The target was the PsbP C-terminal domain-containing protein from Hymenobacter.

Target sequence: MRYLLRFLILLFLTLPAAAQKYNTALGTAPAGFRWQALPDIKAAMPLPEGWYYKADGQKGATTYFLTRDEIGESGEFQTGASLNVVRKVKAKTGRQAADYAELLMLRTGFGPGQQQLDKTSSVDGPFYKRAVRYREAPSEAEPRVVYQMALANAKTDTLYLLTFESPEKDWAEAWKLGEVMLRELVLDARL

Starting nanobody, numbered sequentially along the chain: EVQLVESGGGVVQPGGSLRLSCAASGFTLSLYIMAWYRQAAGIERELIASIIGGESIDYVDSVKGRFTISRDNSENTMYLQMNSLRAEDTGLYYCARWDLFRPGRKYWGQGTLVTVSS

Structure prediction before any mutation:
Amino acid sequence: MRYLLRFLILLFLTLPAAAQKYNTALGTAPAGFRWQALPDIKAAMPLPEGWYYKADGQKGATTYFLTRDEIGESGEFQTGASLNVVRKVKAKTGRQAADYAELLMLRTGFGPGQQQLDKTSSVDGPFYKRAVRYREAPSEAEPRVVYQMALANAKTDTLYLLTFESPEKDWAEAWKLGEVMLRELVLDARL
Amino acid sequence: EVQLVESGGGVVQPGGSLRLSCAASGFTLSLYIMAWYRQAAGIERELIASIIGGESIDYVDSVKGRFTISRDNSENTMYLQMNSLRAEDTGLYYCARWDLFRPGRKYWGQGTLVTVSS
């Protein structure tokens, strides 16, 4: 009973969570967006009009960038989303996808100059889902807000690592777009 | 504190071999994607080889069959064995730890210079 009340209080402090979309036909893209295919993972994410897309898919991981600012060869950007997809996680790391995600997120938001702002975890269809939002304010750089989400599919041993980030001063406007991008992401749960 | 220190660079003739080392400290190398990049003069860094966790290895086509990435977990060290070197392999070689959530942010070593010339 007390844990149920605490859970409801935490839900009250966050936007209502949408279920992860998977294995479904695409409708009309949200207003101001177009569908961006992520072909190597049979997925799609809304891309805001005027934003840039880049895919980089060698090394046992498939990487995607959907960003407001143009992306150079190093993959650096100020505002936008990045997605890494790691398949065969146990073969690559010795740990199943959900366990590896827990390891990667163990210290998220607790490093030097960082402050965790909120976190969630859930089971959402075939996915174990974990997300953390944190502020990072290195001593000589502009503060940023970072939202990190791990989706682990235990049946396929596939791990989706999503990040949306921006300068803190831009976060309120950027997240209006980023929240739609992540919420409307359509995956293929058989992958 | 995360640190990556490359060594083993030098001057070698075409067809020769070199072995590069990347000593890692401040983290357990086997738990991350580790990679080798190279940078020729006037060109952006190019990913050439990566190793994920314990076993998974990828190469760019231009080095397949000539370069071998490996690691020694007991020494927390990654290696790049470079055979059949060509003039176009000349450049500054970096090891990197890939940030899986933020792939545009990497932890870099200082680099080690490889020169392939007759």
């Amino acid at each position: 009973m007390r844990y149920l009340l605490r859970f409801l209080i935490l839900l009250f402090l966050t936007l209502p969570a949408a279920a992860q979309k998977y294995n479904t036909a695409l409708g009309t893209a949200p207003a101001g967006f177009r569908w961006q295919a992520l072909p190597d993972i049979k997925a799609a994410m809304p891309l805001p009009e005027g934003w840039y897309y880049k895919a980089d898919g060698q090394k046992g991981a498939t990487t995607y960038f959907l960003t407001r600012d143009e992306i150079g060869e190093s993959g650096e950007f100020q505002t936008g989303a990045s997605l890494n997809v790691v398949r065969k996680v146990k073969a690559k790391t010795g740990r199943q996808a959900a366990d590896y995600a827990e390891l990667l997120m163990l210290r998220t938001g607790f490093g030097p100059g960082q402050q965790q702002l909120d976190k969630t975890s859930s089971v959402d269809g075939p996915f174990y889902k974990r997300a953390v939002r944190y502020r990072e304010a290195p001593s000589e750089a502009e503060p940023r807000v970072v939202y990190q989400m791990a989706l682990a599919n235990a049946k396929t041993d596939t791990l989706y690592l999503l990040t949306f980030e921006s300068p803190e001063k831009d976060w309120a406007e950027a997240w209006k777009l980023g929240e739609v991008m992540l919420r409307e992401l359509v995956l293929d749960a058989r992958l | 504190e995360v640190q990556l220190v490359e060594s083993g660079g030098g001057v070698v003739q075409p067809g020769g071999s070199l072995r590069l080392s990347c000593a890692a400290s401040g983290f357990t190398l086997s738990l991350y994607i580790m990679a080798w990049y190279r940078q020729a003069a006037g060109i952006e860094r190019e990913l050439i080889a990566s190793i994920i966790g314990g076993e998974s290895i990828d190469y760019v086509d231009s080095v397949k069959g000539r370069f071998t990435i490996s690691r020694d977990n007991s020494e927390n060290t990654m290696y790049l064995q470079m055979n059949s070197l060509r003039a176009e392999d000349t450049g500054l070689y970096y090891c990197a730890r890939w940030d899986l959530f933020r792939p545009g942010r990497k932890y870099w070593g200082q680099g080690t210079l490889v020169t392939v010339s007759s």

All structures and binding outcomes described here were predicted by computation rather than measured.

The binder edits Gly53→Tyr/Asp58→Glu had essentially no effect on predicted binding. In CDR2, Gly53 had formed a backbone hydrogen bond with target Lys92. The tyrosine instead lay against target Val86, Lys92 and Thr93, while binder Ile52 lost its contact with that lysine. Glu58 gave up the aspartate's hydrogen bond to the backbone of target Gly60 and only grazed Lys59. Gains and losses may have cancelled, and the starting design remained the incumbent.

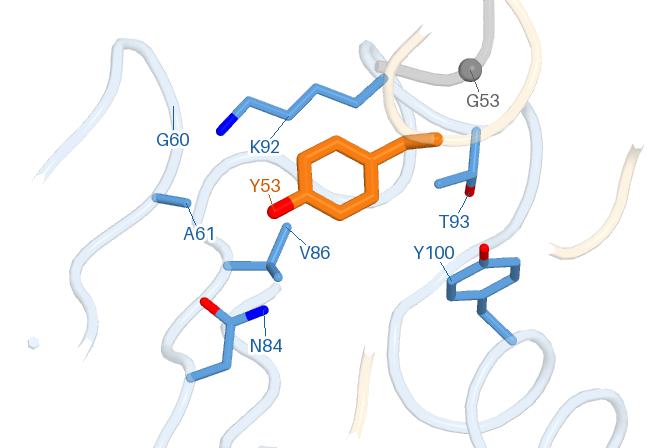
Gly53→Tyr near target Val86, Lys92 and Thr93, with the old residue in gray, the new side chain in orange and target residues in blue. These views use one predicted model apiece and draw its polar contacts as dashes; a bond that most other predictions lack is treated as absent in the text.

For Leu100→His/Pro103→Asn, the computed result was weaker binding to the target. In the binder's CDR3, Leu100 had nestled against target Tyr100, Leu104 and Leu161, and Pro103 against target Thr63, Phe65 and Ser82. The variant could not be placed reliably, so its contacts were unknown. Polar side chains plausibly suited these largely nonpolar surfaces less well, though either edit could have been responsible.

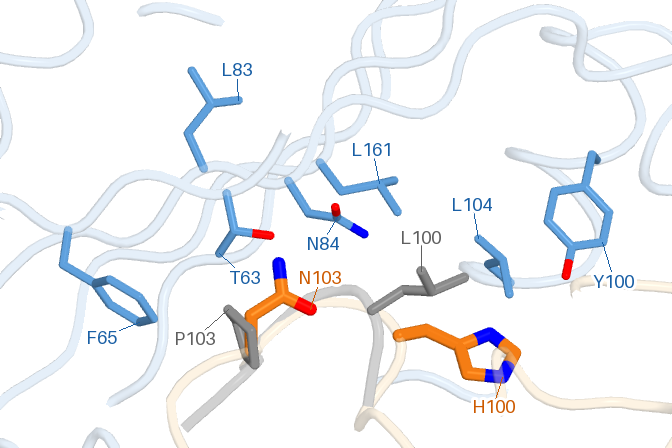
Leu100→His/Pro103→Asn with target Thr63, Phe65, Tyr100, Leu104 and Leu161.

Benchmarked against the incumbent, the Leu100→Ser/Phe101→Tyr variant ranked far lower for predicted binding. Binder Phe101 had sat among target Met105, Gln148, Ala150 and Leu161, with its backbone hydrogen-bonded to Ser82 and Thr163. No dependable complex emerged. Serine removed much of the leucine's hydrophobic surface, and tyrosine brought a hydroxyl to a mostly nonpolar site, so both edits may have carried a cost.

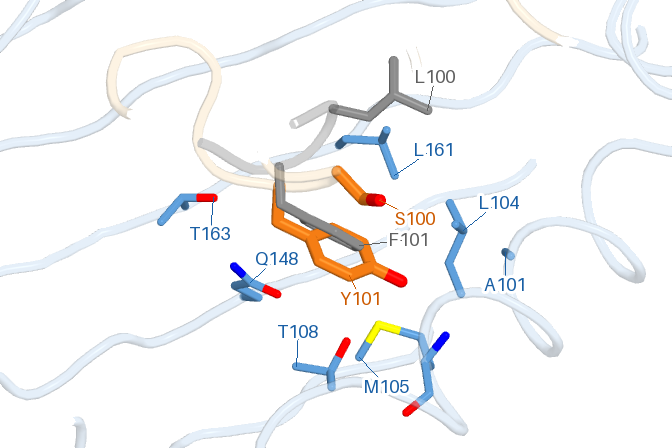
Leu100→Ser/Phe101→Tyr beside target Leu104, Met105, Gln148 and Leu161.

Phe101→Ser/Pro103→Phe greatly weakened predicted binding. The pair removed the ring that had lain by target Met105 and Leu161, and put a bulky one where the compact proline had met target Phe65. The binder's position became uncertain, leaving an unfilled pocket and a crowded neighboring site as possible explanations only.

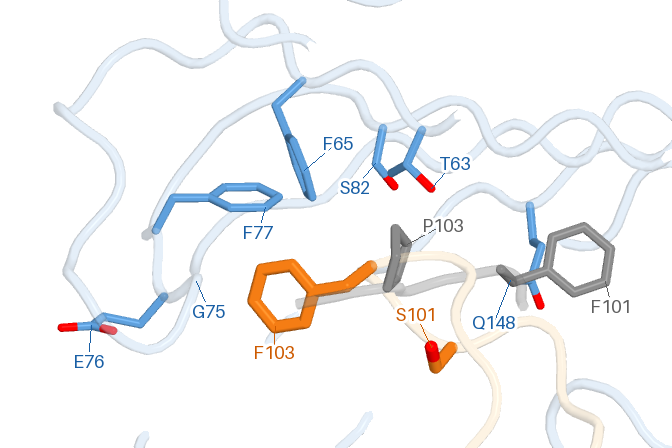
Phe101→Ser/Pro103→Phe with target Thr63, Phe65, Ser82 and Gln148.

Computed binding for Tyr32→Val/Asp58→Gly was about unaltered. Binder Tyr32, in CDR1, had only brushed target Tyr100, and Asp58 had hydrogen-bonded to target Gly60; neither replacement kept a lasting contact. Binder Leu31 moved from target Leu103 to Tyr100, binder Phe101 reached target Leu104, and binder Gly53 and Ser56 let go of target Lys92. Neither edited side chain appeared essential in this setting, but the incumbent stayed.

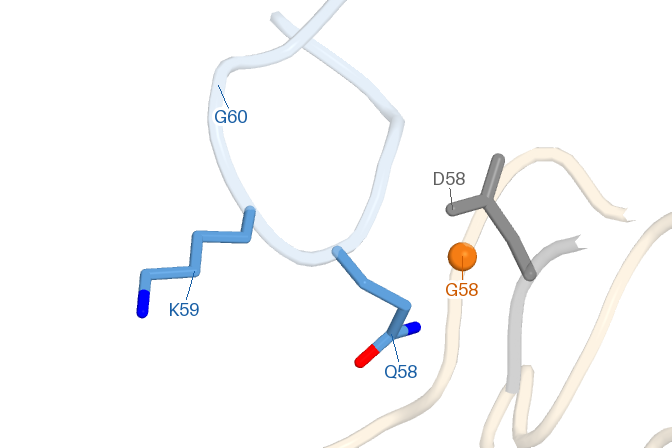
Asp58→Gly next to target Gln58, Lys59 and Gly60.

Set against the incumbent, the Leu31→Arg/Ser56→Glu variant ranked about equally for predicted binding. Binder Leu31 had leaned on target Leu103 and made a backbone hydrogen bond to target Tyr100, whereas the arginine merely skimmed both. Glu56 lost the serine's contact with target Lys92, as binder Glu55 picked up target Ala91. The lost contacts probably contributed little or were easily offset, and the edits were not kept.

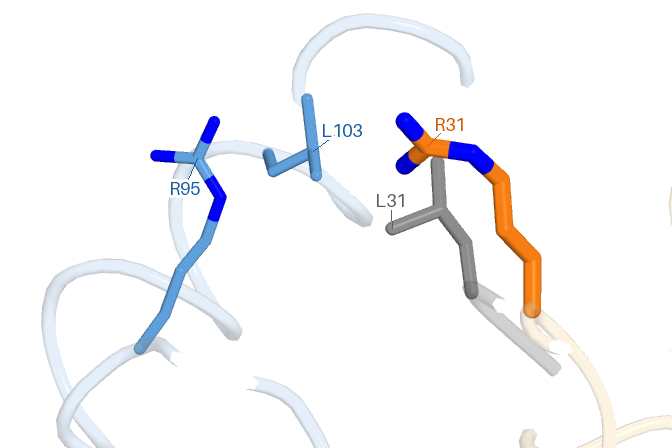
Leu31→Arg near target Arg95 and Leu103.

Phe101→Met/Pro103→Leu weakened modelled binding. Both replacements were hydrophobic, like the surfaces around target Leu161 and Phe65 that the original residues had covered, yet the variant had no well-defined placement. Hydrophobicity alone therefore seemed insufficient. Flexible methionine lacks the flat face of a ring, and leucine takes more room than proline, so shape may have mattered at either site.

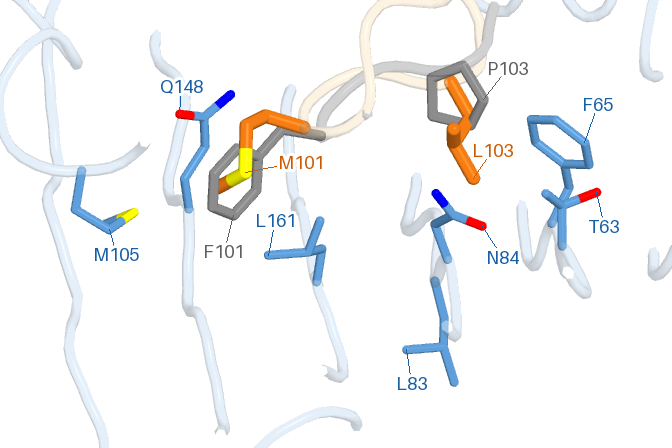
Phe101→Met/Pro103→Leu among target Thr63, Phe65, Met105 and Leu161.

For Ile33→Glu/Trp98→Phe, the computed result was tighter binding to the target. Binder position 33 made no persistent contact before or after the edit. Binder Trp98 had rested on target Lys59, and the smaller phenylalanine did not maintain that contact. The contacts thus did not explain the gain, and neither edit could be credited alone. Both were carried forward in the new incumbent.

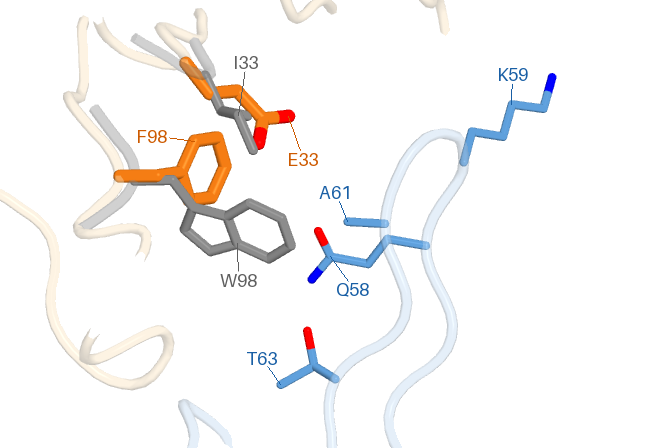
Ile33→Glu/Trp98→Phe with target Gln58, Lys59, Ala61 and Thr63.

Benchmarked against this incumbent, the Asp58→Trp/Gly104→Ser variant ranked lower for predicted binding. Binder Asp58 now lay against target Lys59, as did the tryptophan that replaced it. Binder Gly104 had only skirted the target, whereas serine pressed against target Phe65, Gly75 and Phe77, and binder Leu100 gained target Leu161. The added contacts did not account for the decline. Losing a negative charge beside a lysine, or the backbone freedom of glycine, may have outweighed them.

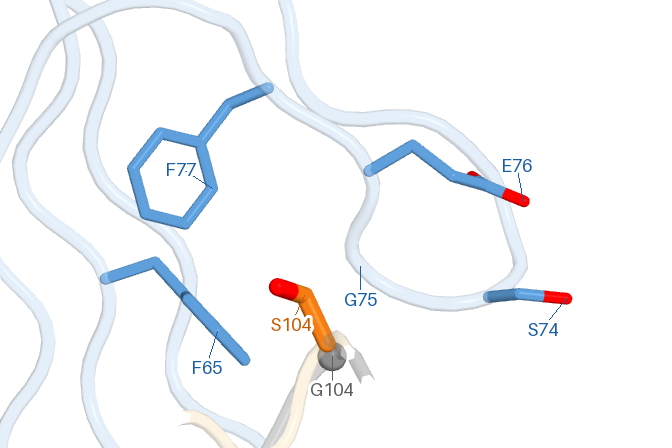
Gly104→Ser beside target Phe65, Ser74, Gly75, Glu76 and Phe77.

Gly53→Asp/Arg102→His sharply weakened predicted binding. Binder Arg102 had formed salt bridges with target Glu136 and Glu165, hydrogen-bonded to Tyr134 and stretched across Val146 and Thr163. Histidine is shorter and mostly uncharged at neutral pH, so it was unlikely to sustain that network. No trustworthy structure was available to check this, and the aspartate might also have disturbed the backbone bond between binder Gly53 and target Lys92.

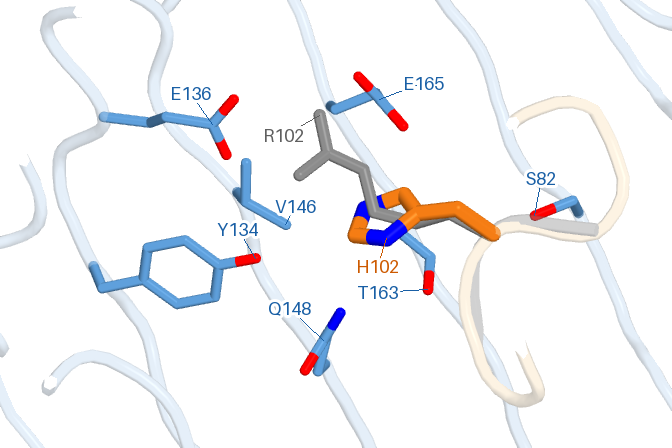
Arg102→His with target Tyr134, Glu136, Val146, Thr163 and Glu165.

Weaker binding to the target was computed for Ser56→Leu/Phe101→Tyr. Leu56 extended the serine's contact with target Lys92 to Ala91 and Thr93. Tyr101 kept the backbone hydrogen bonds to target Ser82 and Thr163 but exchanged Met149 for Leu104, which binder Leu100 no longer touched. The backbone bond of binder Leu31 switched from target Tyr100 to Arg107, and binder Glu33 engaged both of those residues. Accommodating the hydroxyl may have prompted an unfavorable rearrangement, although its effect was not isolated.

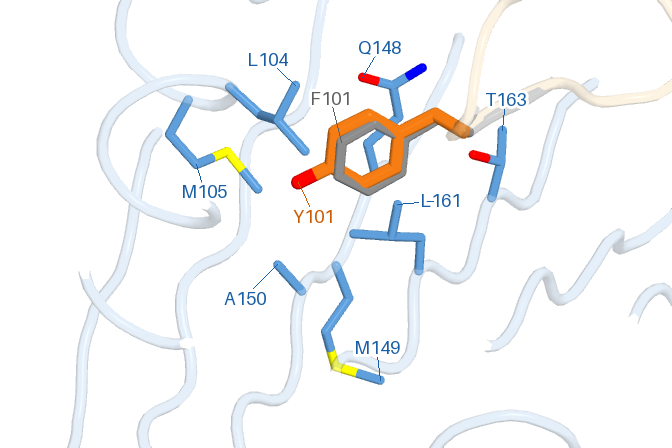
Phe101→Tyr among target Leu104, Met105, Gln148, Met149, Ala150 and Leu161.

Compared with the incumbent, the Pro103→Tyr/Arg105→Met variant ranked lower for modelled binding. The tyrosine retained target Thr63 and hydrogen-bonded to Gln58, but left the proline's other partners, Phe65 and Ser82. Methionine stayed clear of the target, removing a salt bridge to target Glu136 along with a possible repulsion from Arg144. Binder Arg102 also lost its hydrogen bond to target Tyr134. The new interactions apparently did not repay these losses.

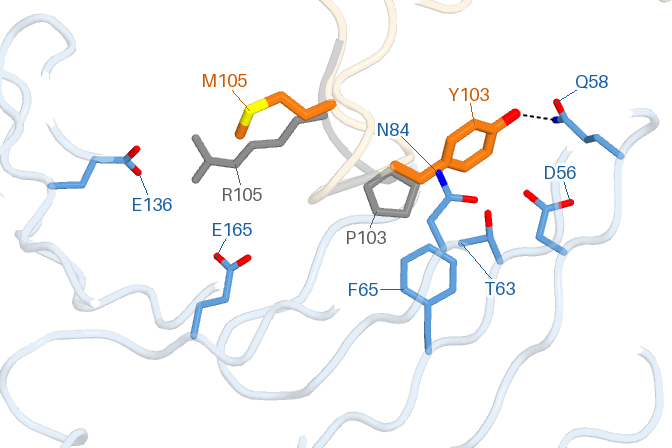
Pro103→Tyr/Arg105→Met with target Gln58, Thr63, Phe65, Glu136 and Glu165.

Gly53→Asn/Phe101→Arg had little effect on predicted binding. Asn53 hydrogen-bonded to the backbone of target Thr93, replacing the glycine's bond to Lys92. Arg101 lay along target Leu104, Gln148 and Leu161 and hydrogen-bonded to Thr108 and the Leu104 backbone. The binder shifted, and its framework residues Gln39 and Glu44 paired with target Glu73 and Lys54, respectively. Arginine's long nonpolar stem and polar tip may have compensated for the ring in this different arrangement. The incumbent was retained.

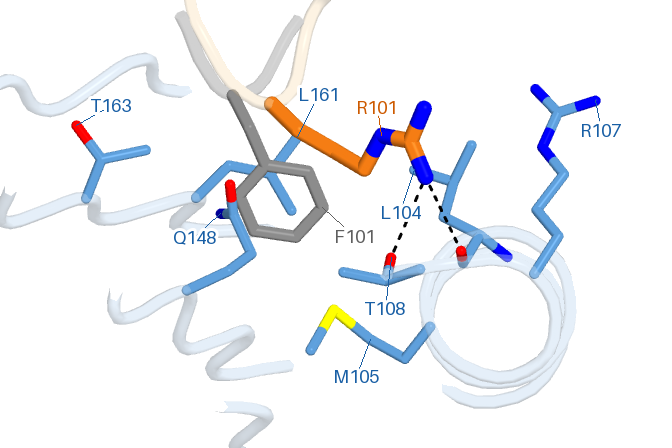
Phe101→Arg near target Leu104, Thr108, Gln148 and Leu161.

For Arg102→Trp/Pro103→Met, the computed result was much weaker binding. The variant found no convincing position on the target. Tryptophan could not supply the positive charge that had paired with target Glu136 and Glu165, and methionine put a long chain where proline had met target Phe65. As with the histidine variant, this suggested an important role for binder Arg102, though each time another edit was present.

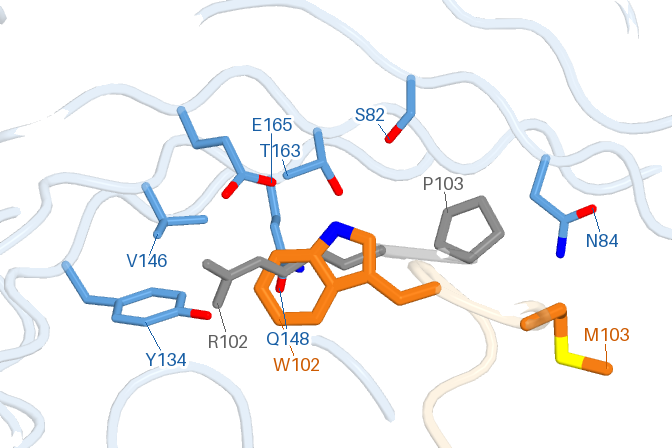
Arg102→Trp/Pro103→Met beside target Ser82, Tyr134, Val146 and Glu165.

Benchmarked against the incumbent, the Ile52→Phe/Pro103→Ala variant ranked far higher for predicted binding. Binder Ile52 had touched only target Lys92, whereas phenylalanine spread across Val86, Lys92 and Thr93. A broad ring plausibly suited this patch of methyl groups and the lysine's hydrocarbon stem. Ala103 kept target Phe65 while giving up Thr63 and Ser82, and binder Phe101 gained target Leu104. This comparison could not divide the credit, and both edits passed into the new incumbent.

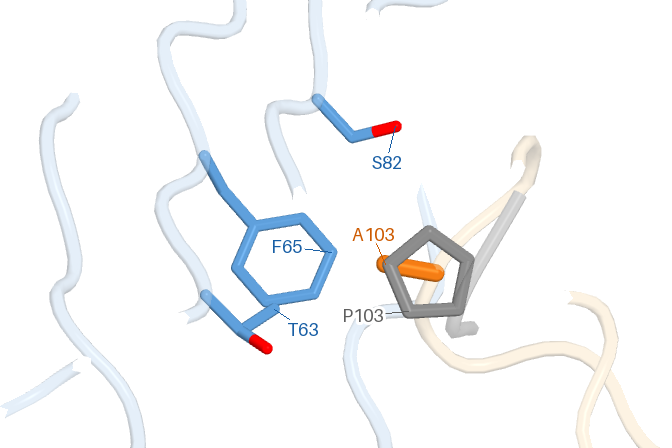
Pro103→Ala with target Thr63, Phe65 and Ser82.

Tyr32→Ala/Arg105→Tyr greatly weakened predicted binding. In this incumbent, binder Tyr32 rested on target Leu104 and binder Arg105 formed a salt bridge with target Glu165. Alanine lost the former contact, and tyrosine reduced the latter to a hydrogen bond. The binder also moved: its Leu31 left target Tyr100 and Leu103, and its Phe101 left target Met149, though its Leu100 gained target Leu161. Since valine had earlier been tolerated at position 32, the cost may have come from the lost charge, or from Tyr32 having acquired a larger role.

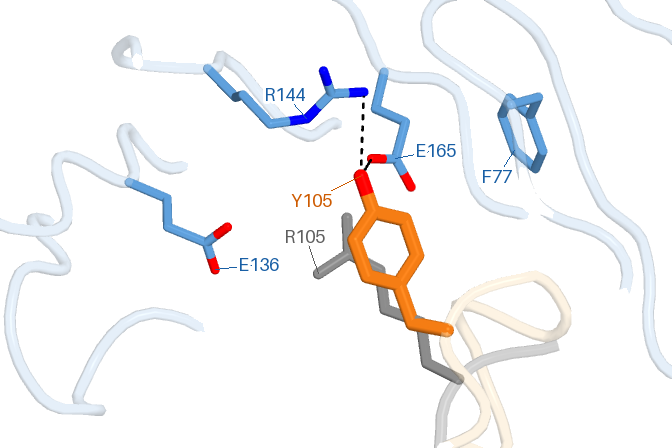
Arg105→Tyr near target Phe77, Glu136, Arg144 and Glu165.

Computed binding for Ile57→Leu/Ala103→Pro was essentially unaltered. Neither residue at binder position 57 engaged the target consistently. The restored proline recovered target Thr63 and Ser82, binder Arg105 gained a salt bridge to target Glu136, and binder Phe101 lost target Leu104. Proline and alanine thus looked interchangeable, which pointed to Phe52 as the main source of the earlier gain, provided Leu57 was neutral. The incumbent kept Ile57 and Ala103.

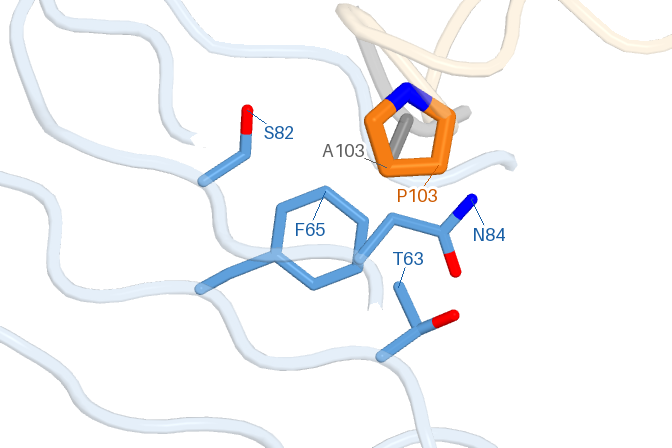
Ala103→Pro beside target Thr63, Phe65, Ser82 and Asn84.

Set against the incumbent, the Glu55→Arg/Ala103→Ser variant ranked lower for predicted binding. Binder Glu55 had made glancing contact with target Lys88 and Ala91, which the arginine did not hold. Serine still met target Phe65, but binder Phe101 lost target Met149. These small changes left the cause unclear. A positive charge near a lysine or a hydroxyl against a nonpolar ring could each have been unfavorable, and neither edit was kept.

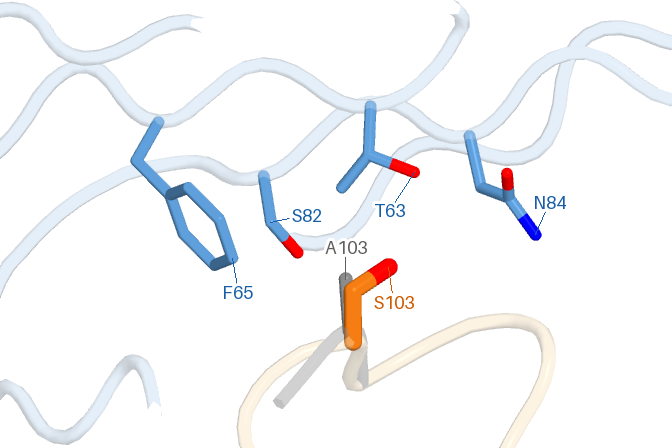
Ala103→Ser with target Thr63, Phe65, Ser82 and Asn84.

The best design overall carried Ile33→Glu/Ile52→Phe/Trp98→Phe/Pro103→Ala. It ranked far above the starting nanobody for predicted binding, and its interface was modelled with confidence.

Final sequence: EVQLVESGGGVVQPGGSLRLSCAASGFTLSLYEMAWYRQAAGIERELIASIFGGESIDYVDSVKGRFTISRDNSENTMYLQMNSLRAEDTGLYYCARFDLFRAGRKYWGQGTLVTVSS

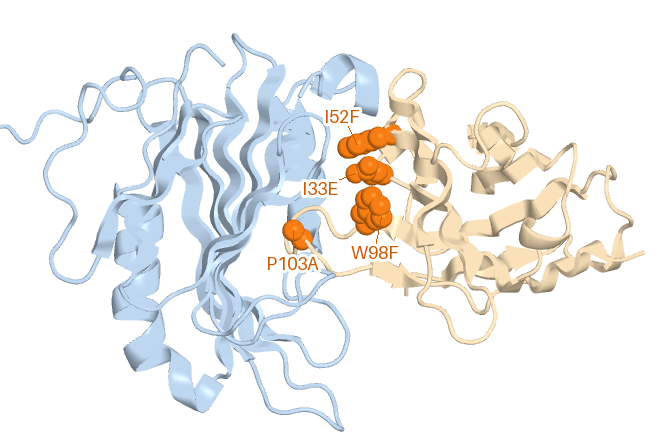
The whole final complex, with the target in pale blue, the binder in pale orange and the side chains that differ from the start as orange spheres.

Taken together, the predictions favored a binder anchored by CDR3. They preferred leucine at binder position 100, against target Tyr100 and Leu104, and phenylalanine at 101, in the pocket around target Met105, Ala150 and Leu161. The backbone of this pair hydrogen-bonded to target Ser82, Asn84 and Thr163. Long, positively charged arginines at 102 and 105 suited target Glu136 and Glu165, despite nearby Arg144, and compact alanine or proline at 103 suited target Phe65. Outside CDR3, the predictions favored phenylalanine at 52, over target Val86, Lys92 and Thr93, with supporting contacts from binder Leu31, Tyr32, Ser56 and Asp58. Binder Glu33 and Phe98 were favored as a pair, for reasons the contacts did not reveal.

Because edits came in pairs, the warnings were inferences too. The predictions disfavored variants with polar residues at binder position 100, without the arginine at 102 or 105, or with bulky or polar side chains at 103. Variants with serine, methionine or tyrosine at 101 also fell behind, and the one with arginine there only drew level, in a shifted arrangement. Extra contacts alone did not reliably improve predicted binding; what appeared to count was matching each patch in shape and charge while preserving the CDR3 anchor.